Biochemist: What surface does this 90-residue minibinder cover on its target, the DUF771 domain-containing protein from Schleiferilactobacillus harbinensis?

The target sequence is: MPELVKRYHQNPTWFADNVFQVPRFMKVLRGQCVMYPREGVKGYTCEPEAFGEFMKKWFPEIAQNAIKGGKF

The starting binder is: SAKRSVRELIDELSEPVKAIIKAQKKKVDDVTITADIKPSKDGDPDKFNVTFNVTLNAGGKPVKTETLTDKVSEDTVPGAMFNLLKKVFQ

Co-folded model of the target and the binder:
């Protein structure tokens, strides 16, 4: 997760709350470009290119929802 | 070119950033974002030193300007946009 913090300037809790655990985004991320925590895997593992494209494409919705929820 | 790609993505993502600011700051009736894109000082052709200026207008007058300089490549433009939002809502 340190690489995501550097690239997007958001902490790991922010990513869990505003991206990875949002059902709408989980539907397009889980089992595709993000490996979610499971037995033996403690954190989120992102494929860099596909996750980067997701962030570019979904930025408006991610940012709007985070600001609306006061989680910025 | 890398510069053109960075410019295009900044312009594309600036629109939702402006919309978010206007939606959350009731008194603000217009938002402008400008980006001055210069080559990075470390010689990386895919990275740029970008100076953003975000101006908030209320009643037809600028009431606040935020300035942010960041080192940016196409992959990090969304991160720069999050930084702009942080600066505005701080």
């Amino acid at each position: 997760m340190p690489e995501l913090v550097k690239r997007y300037h958001q902490n790991p809790t922010w990513f869990a709350d505003n991206v990875f655990q949002v059902p709408r985004f989980m539907k397009v991320l889980r089992g595709q470009c993000v490996m979610y925590p499971r037995e033996g895997v403690k954190g989120y593992t992102c494929e860099p290119e596909a996750f980067g494209e997701f962030m570019k494409k979904w930025f408006p919705e991610i940012a709007q929802n985070a600001i609306k929820g006061g989680k910025f | 070119s890398a510069k053109r790609s960075v410019r295009e993505l900044i312009d594309e993502l600036s629109e939702p950033v402006k919309a978010i600011i206007k939606a959350q700051k009731k008194k603000v009736d217009d938002v402008t974002i400008t980006a001055d894109i210069k080559p990075s000082k470390d010689g990386d052709p895919d990275k740029f030193n970008v100076t953003f200026n975000v101006t908030l207008n209320a009643g037809g007058k600028p009431v606040k300007t935020e300035t942010l300089t960041d080192k940016v490549s196409e992959d990090t433009v969304p991160g720069a946009m999050f930084n702009l939002l942080k600066k505005v809502f701080q």

Structural biologist: Two binder helices cover a largely hydrophobic patch that includes target Y8, W14, M55, F59, P60, A63, I67 and F72, along with the polar H9, K56 and Q64. Every structure and every effect on binding here comes from computation, not measurement.

Biochemist: Do the binder substitutions A80V and L85I weaken or strengthen its grip?

Structural biologist: They weaken the predicted grip, so the starting design stays. Both sit in helix 2. Position 80 still only grazes target H9, and position 85 still rests against target F72. The contacts don't explain the loss, though beta-branched side chains may suit this helix less well.

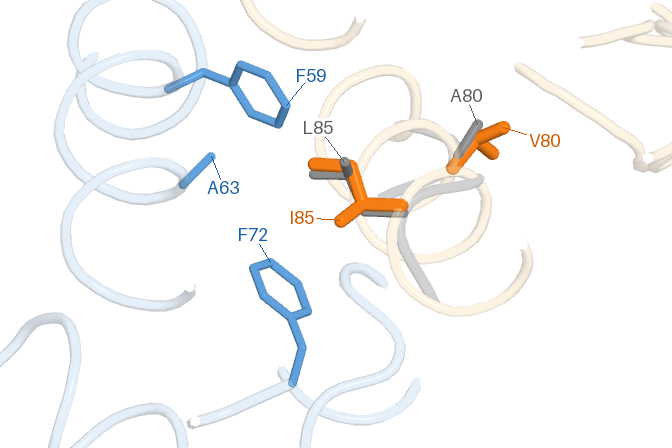
L85I and A80V are shown with target F59, A63 and F72, with old side chains gray, new ones orange and target residues blue. Only one of the repeated predictions is pictured each time, with dashes for its possible hydrogen bonds; the discussion ignores those that don't recur across predictions.

Biochemist: If the binder carried K86F and F89Y, would binding get stronger?

Structural biologist: No, predicted binding weakens sharply, and both are dropped. In helix 2, K86 hydrogen-bonds to the backbone of target H9, and binder F89 lies against target I67. The variant has no reliable placement. Phenylalanine cannot make that hydrogen bond and tyrosine adds polarity, so either could contribute.

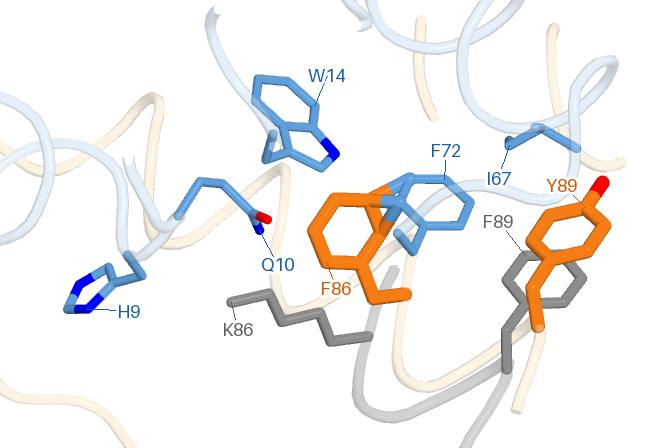
K86F and F89Y appear with target H9, I67 and F72.

Biochemist: Rate N83D: helps, hurts, or neutral?

Structural biologist: It helps predicted binding, giving the best design so far. Either side chain at this helix 2 position packs against target H9 and hydrogen-bonds to it, but charged aspartate may be the better acceptor. The backbone of binder G79 gains hydrogen bonds to target H9 and the target R7 backbone, although binder E74 loses its salt bridge to target K56.

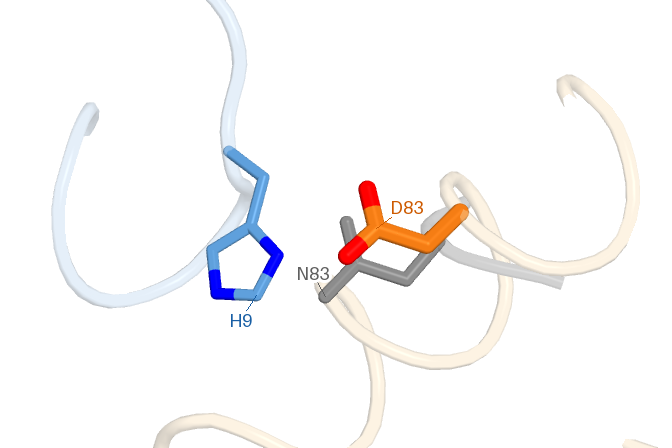
N83D is shown beside target H9.

Biochemist: Does adding A80I weaken or strengthen that grip?

Structural biologist: It weakens the modelled grip, so alanine stays. Isoleucine presses against target H9, which alanine only brushes, but binder G79 loses its hydrogen bond there and binder F82 loses contact with target Y8. Extra bulk may keep helix 2 from seating closely.

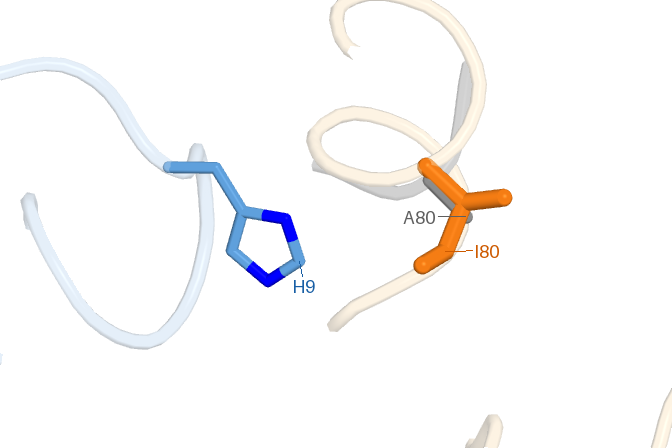
A80I is shown beside target H9.

Biochemist: With I20V, K27G and D75E, would binding get stronger?

Structural biologist: No, predicted binding stays about the same, and none is kept. In helix 1, V20 preserves isoleucine's contacts with target P60, A63 and Q64. Loop position 27 has no lasting contact either way. Loop residue E75 still meets target R7 and adds a salt bridge to target K6, but binder L13 and M81 leave target F59, perhaps cancelling the gain.

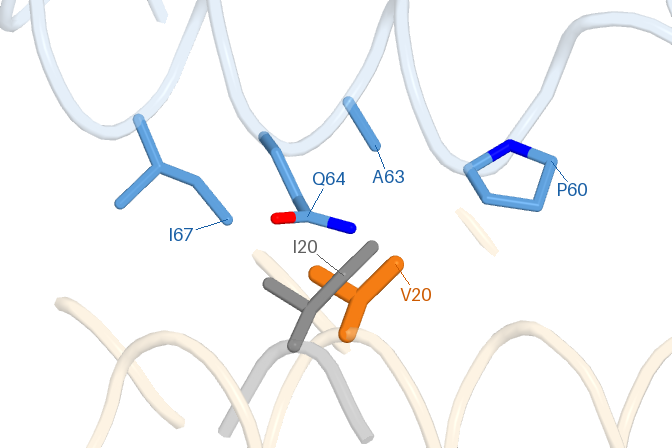
I20V appears with target P60, A63, Q64 and I67.

Biochemist: Do I10V and P16N help, hurt, or make no difference?

Structural biologist: They help in the prediction, and both carry forward. In helix 1, position 10 makes no steady target contact before or after, while N16 lies against target F59 and P60, as proline does. Binder E74 regains its salt bridge to target K56. Removing proline may relax the helix, but neither substitution is tested alone.

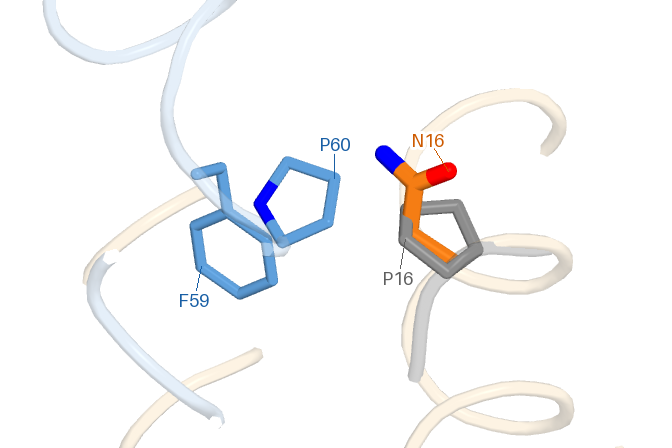
P16N appears with target F59 and P60.

Biochemist: Do A23F, F82M and K86W weaken or strengthen the grip?

Structural biologist: They greatly weaken the predicted grip and are discarded. Beforehand, binder A23 and K86 only skim the target, whereas F82 in helix 2 nestles among target Y8, W14, M55, F59, A63 and F72. Losing that ring is a plausible cause, but so is the added bulk elsewhere, and the variant's position is too uncertain to tell.

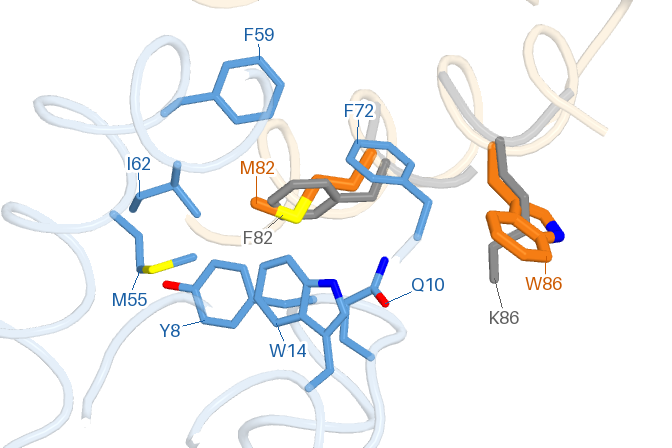
F82M and K86W appear with target Y8, W14, M55, F59 and F72.

Biochemist: If it carried Q24V, D75E and P78M, would it bind more strongly?

Structural biologist: Yes, it is predicted to, and this becomes the best design so far. In helix 2, P78 contacts only target Y8, while methionine also reaches target M55, K56 and F59. In helix 1, V24 gives up a hydrogen bond to the target Q64 backbone, keeps target I67 and adds target K68. Binder E75 touches target R7 without aspartate's salt bridge. Added nonpolar packing may outweigh the lost polar contacts, though the credit belongs to the set.

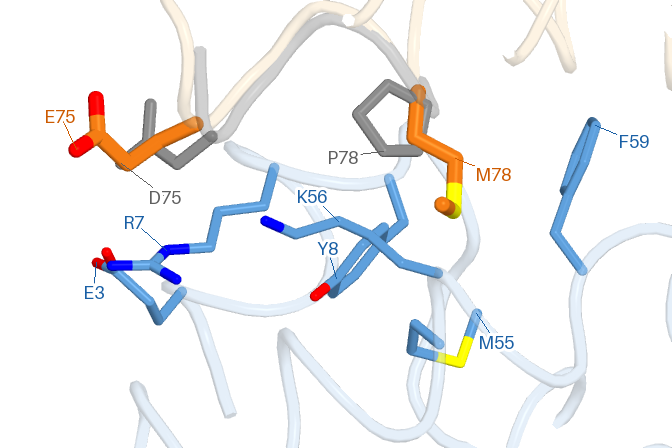
P78M and D75E appear with target R7, Y8, M55, K56 and F59.

Biochemist: Rate L13K: helps, hurts, or neutral?

Structural biologist: It hurts predicted binding badly, so leucine stays. L13 in helix 1 packs against target F59, whereas lysine merely grazes target K56, and the binder shifts. Trading a hydrophobic contact for a positive charge near another lysine is probably costly.

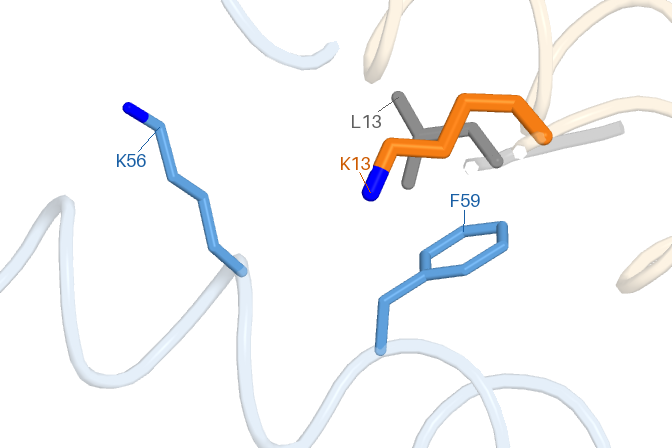
L13K appears with target K56 and F59.

Biochemist: Do A23T and M78W loosen or tighten the grip?

Structural biologist: They loosen the computed grip, and neither is kept. In helix 1, T23 meets target Q64 more fully than alanine does. Binder W78 retains methionine's partners and adds target R7, but binder F82 loses target M55. The large indole may crowd that neighboring ring.

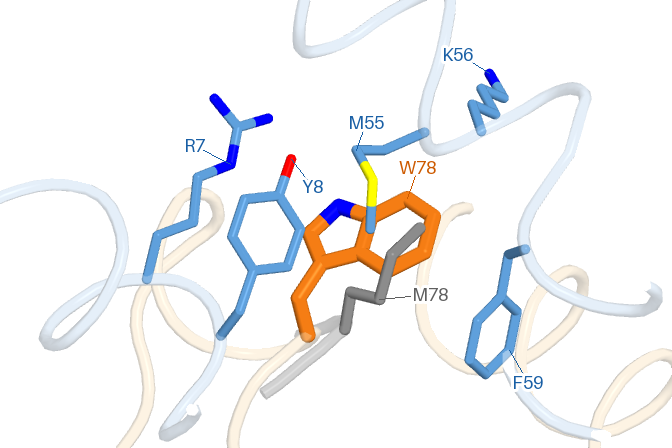
M78W appears with target R7, Y8, M55, K56 and F59.

Biochemist: Would A23H alone make binding stronger?

Structural biologist: No, expected binding stays about the same, and alanine remains. Histidine packs against target Q64 and hydrogen-bonds to target K68, both of which alanine scarcely reaches. Such polar contacts may only repay the cost of displacing water.

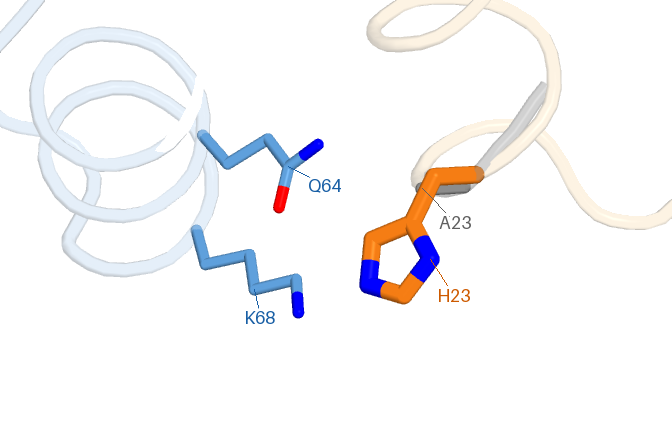
A23H appears with target Q64 and K68.

Biochemist: Is F89V helpful, harmful, or neutral?

Structural biologist: Neutral in the prediction, so it isn't adopted. At the end of helix 2, valine keeps the contact with target I67 and adds target F72, suggesting that a smaller hydrophobic group suffices.

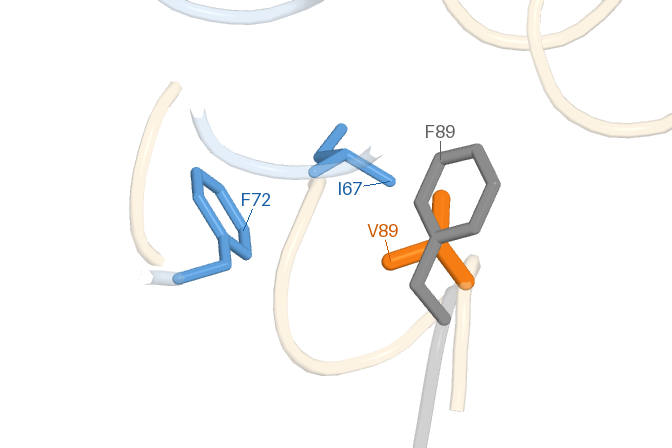
F89V appears with target I67 and F72.

Biochemist: Do V24Y, T76D and F82V weaken or strengthen the grip?

Structural biologist: They weaken the predicted grip severely and are dropped. Beforehand, binder V24 rests on target I67 and K68, and the binder's loop residue T76 brushes target K6 and R7. No trustworthy arrangement emerges afterward. Valine probably cannot fill the space binder F82 occupies, though the other substitutions may contribute.

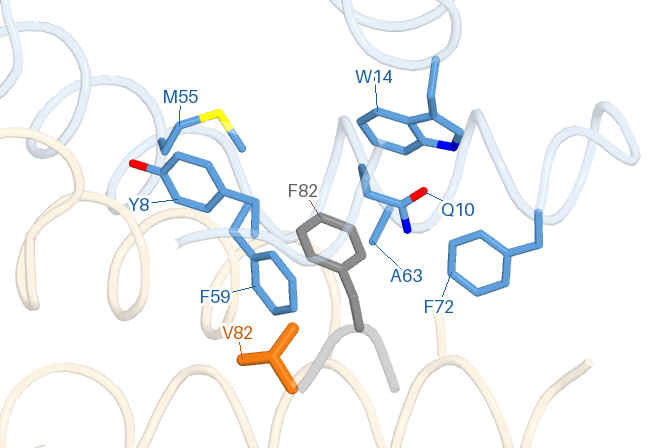
F82V is overlaid on the earlier design's pose, with target Y8, W14, M55, F59 and F72.

Biochemist: With I20V and L85P, would binding get stronger?

Structural biologist: No, modelled binding is far weaker, so neither stays. Binder L85 packs against target F59 and F72, while proline hardly reaches target I67 and F72. Binder position 20 also exchanges target F59 for A63. Since I20V appears in an earlier neutral variant, proline disrupting helix 2 is the likelier cause.

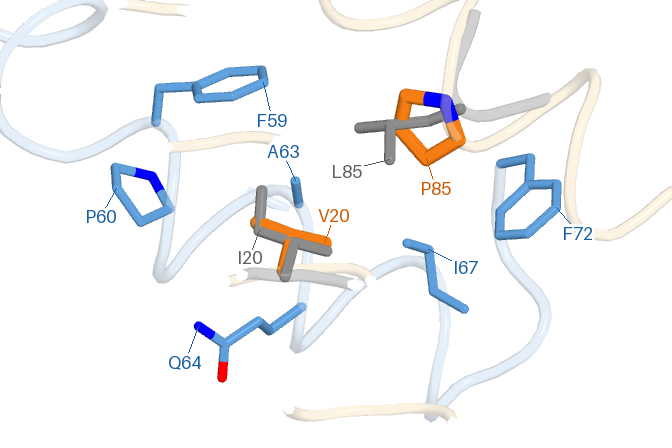
I20V and L85P appear with target F59, P60, A63, I67 and F72.

Biochemist: Rate A23S, M78L and F82V together: helps, hurts, or neutral?

Structural biologist: The set hurts predicted binding greatly and is rejected. Binder S23 gains a hydrogen bond to target Q64, and binder L78 keeps methionine's partners except target K56. Binder V82 holds only target Q10 and F72, abandoning Y8, W14, M55, F59 and A63. That again points to the missing ring, without isolating it.

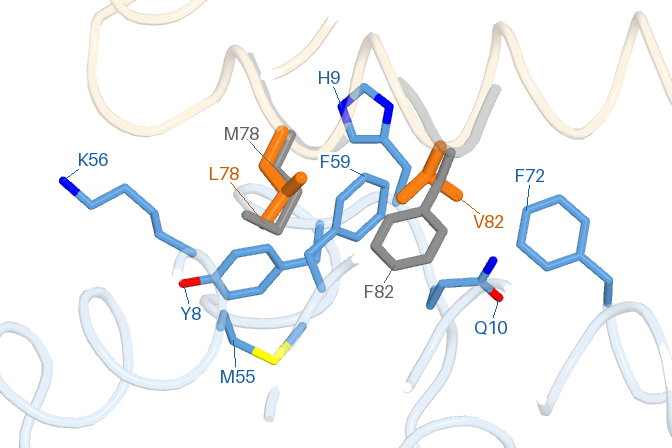
F82V and M78L appear with target Y8, Q10, M55, F59 and F72.

Biochemist: Do L9Q, L13I and I20M weaken or strengthen the grip?

Structural biologist: The computed grip is much weaker, so these helix 1 substitutions are dropped. Position 9 still skims target K56, and position 13 still meets target F59. Binder M20 keeps target Q64 but leaves F59 and P60 for I67, and binder N16 also loses target F59. Poorer coverage of that ring may explain the result.

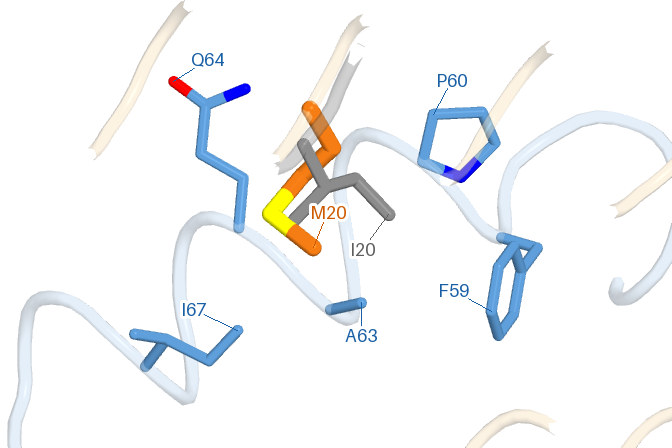
I20M appears with target F59, P60, Q64 and I67.

Biochemist: If the binder carried I20S, would binding get stronger?

Structural biologist: No, it is predicted to weaken instead, so isoleucine stays. Serine hydrogen-bonds to the target P60 backbone but gives up packing against target F59, P60 and Q64, while binder L85 also loses target F59. The hydrogen bond apparently cannot replace that packing.

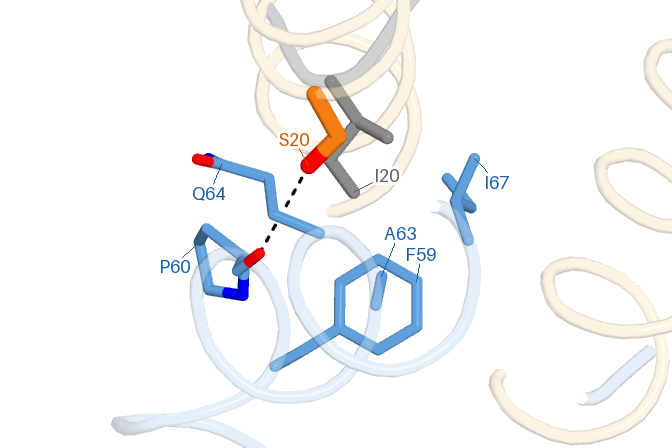
I20S appears with target F59, P60 and Q64.

Biochemist: Which design is best overall?

Structural biologist: The one carrying I10V, P16N, Q24V, D75E, P78M and N83D. Its interface is confidently modelled, and its predicted binding is far better than the starting design's.

Its sequence is: SAKRSVRELVDELSENVKAIIKAVKKKVDDVTITADIKPSKDGDPDKFNVTFNVTLNAGGKPVKTETLTDKVSEETVMGAMFDLLKKVFQ

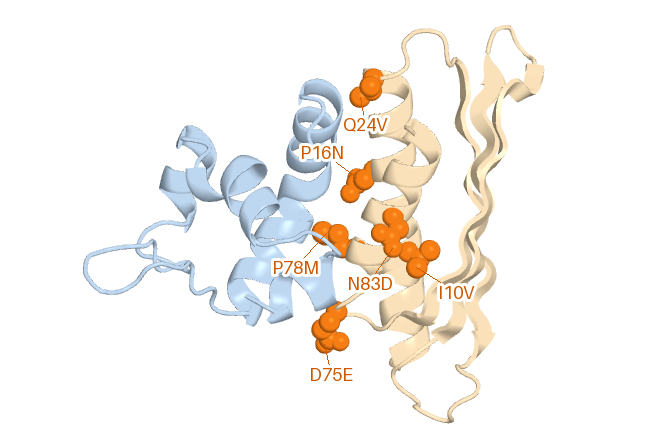
The final complex shows the target in pale blue and the binder in pale orange, with side chains that differ from the start as orange spheres.

Biochemist: What does this target want from a binder?

Structural biologist: The predictions favor hydrophobic coverage of target F59 and its neighbors by binder L13, V17, I20, M78, M81, F82 and L85. That suggests an aromatic ring at 82, flexible methionine at 78, leucines at 13 and 85, and isoleucine at 20. Nonpolar residues at binder 24 and 89 cover target I67. Near target R7 and H9, the predictions favor binder D83, backbone hydrogen bonds from binder G79, and a small residue at 80.

They disfavor lysine at binder 13, serine at 20 and branched bulk at 80. Judging only from combined substitutions, they also argue against shrinking 82, tryptophan at 78, proline at 85 and aromatics at 86. Extra contacts at the rim, as at binder 23, bring no clear predicted gain.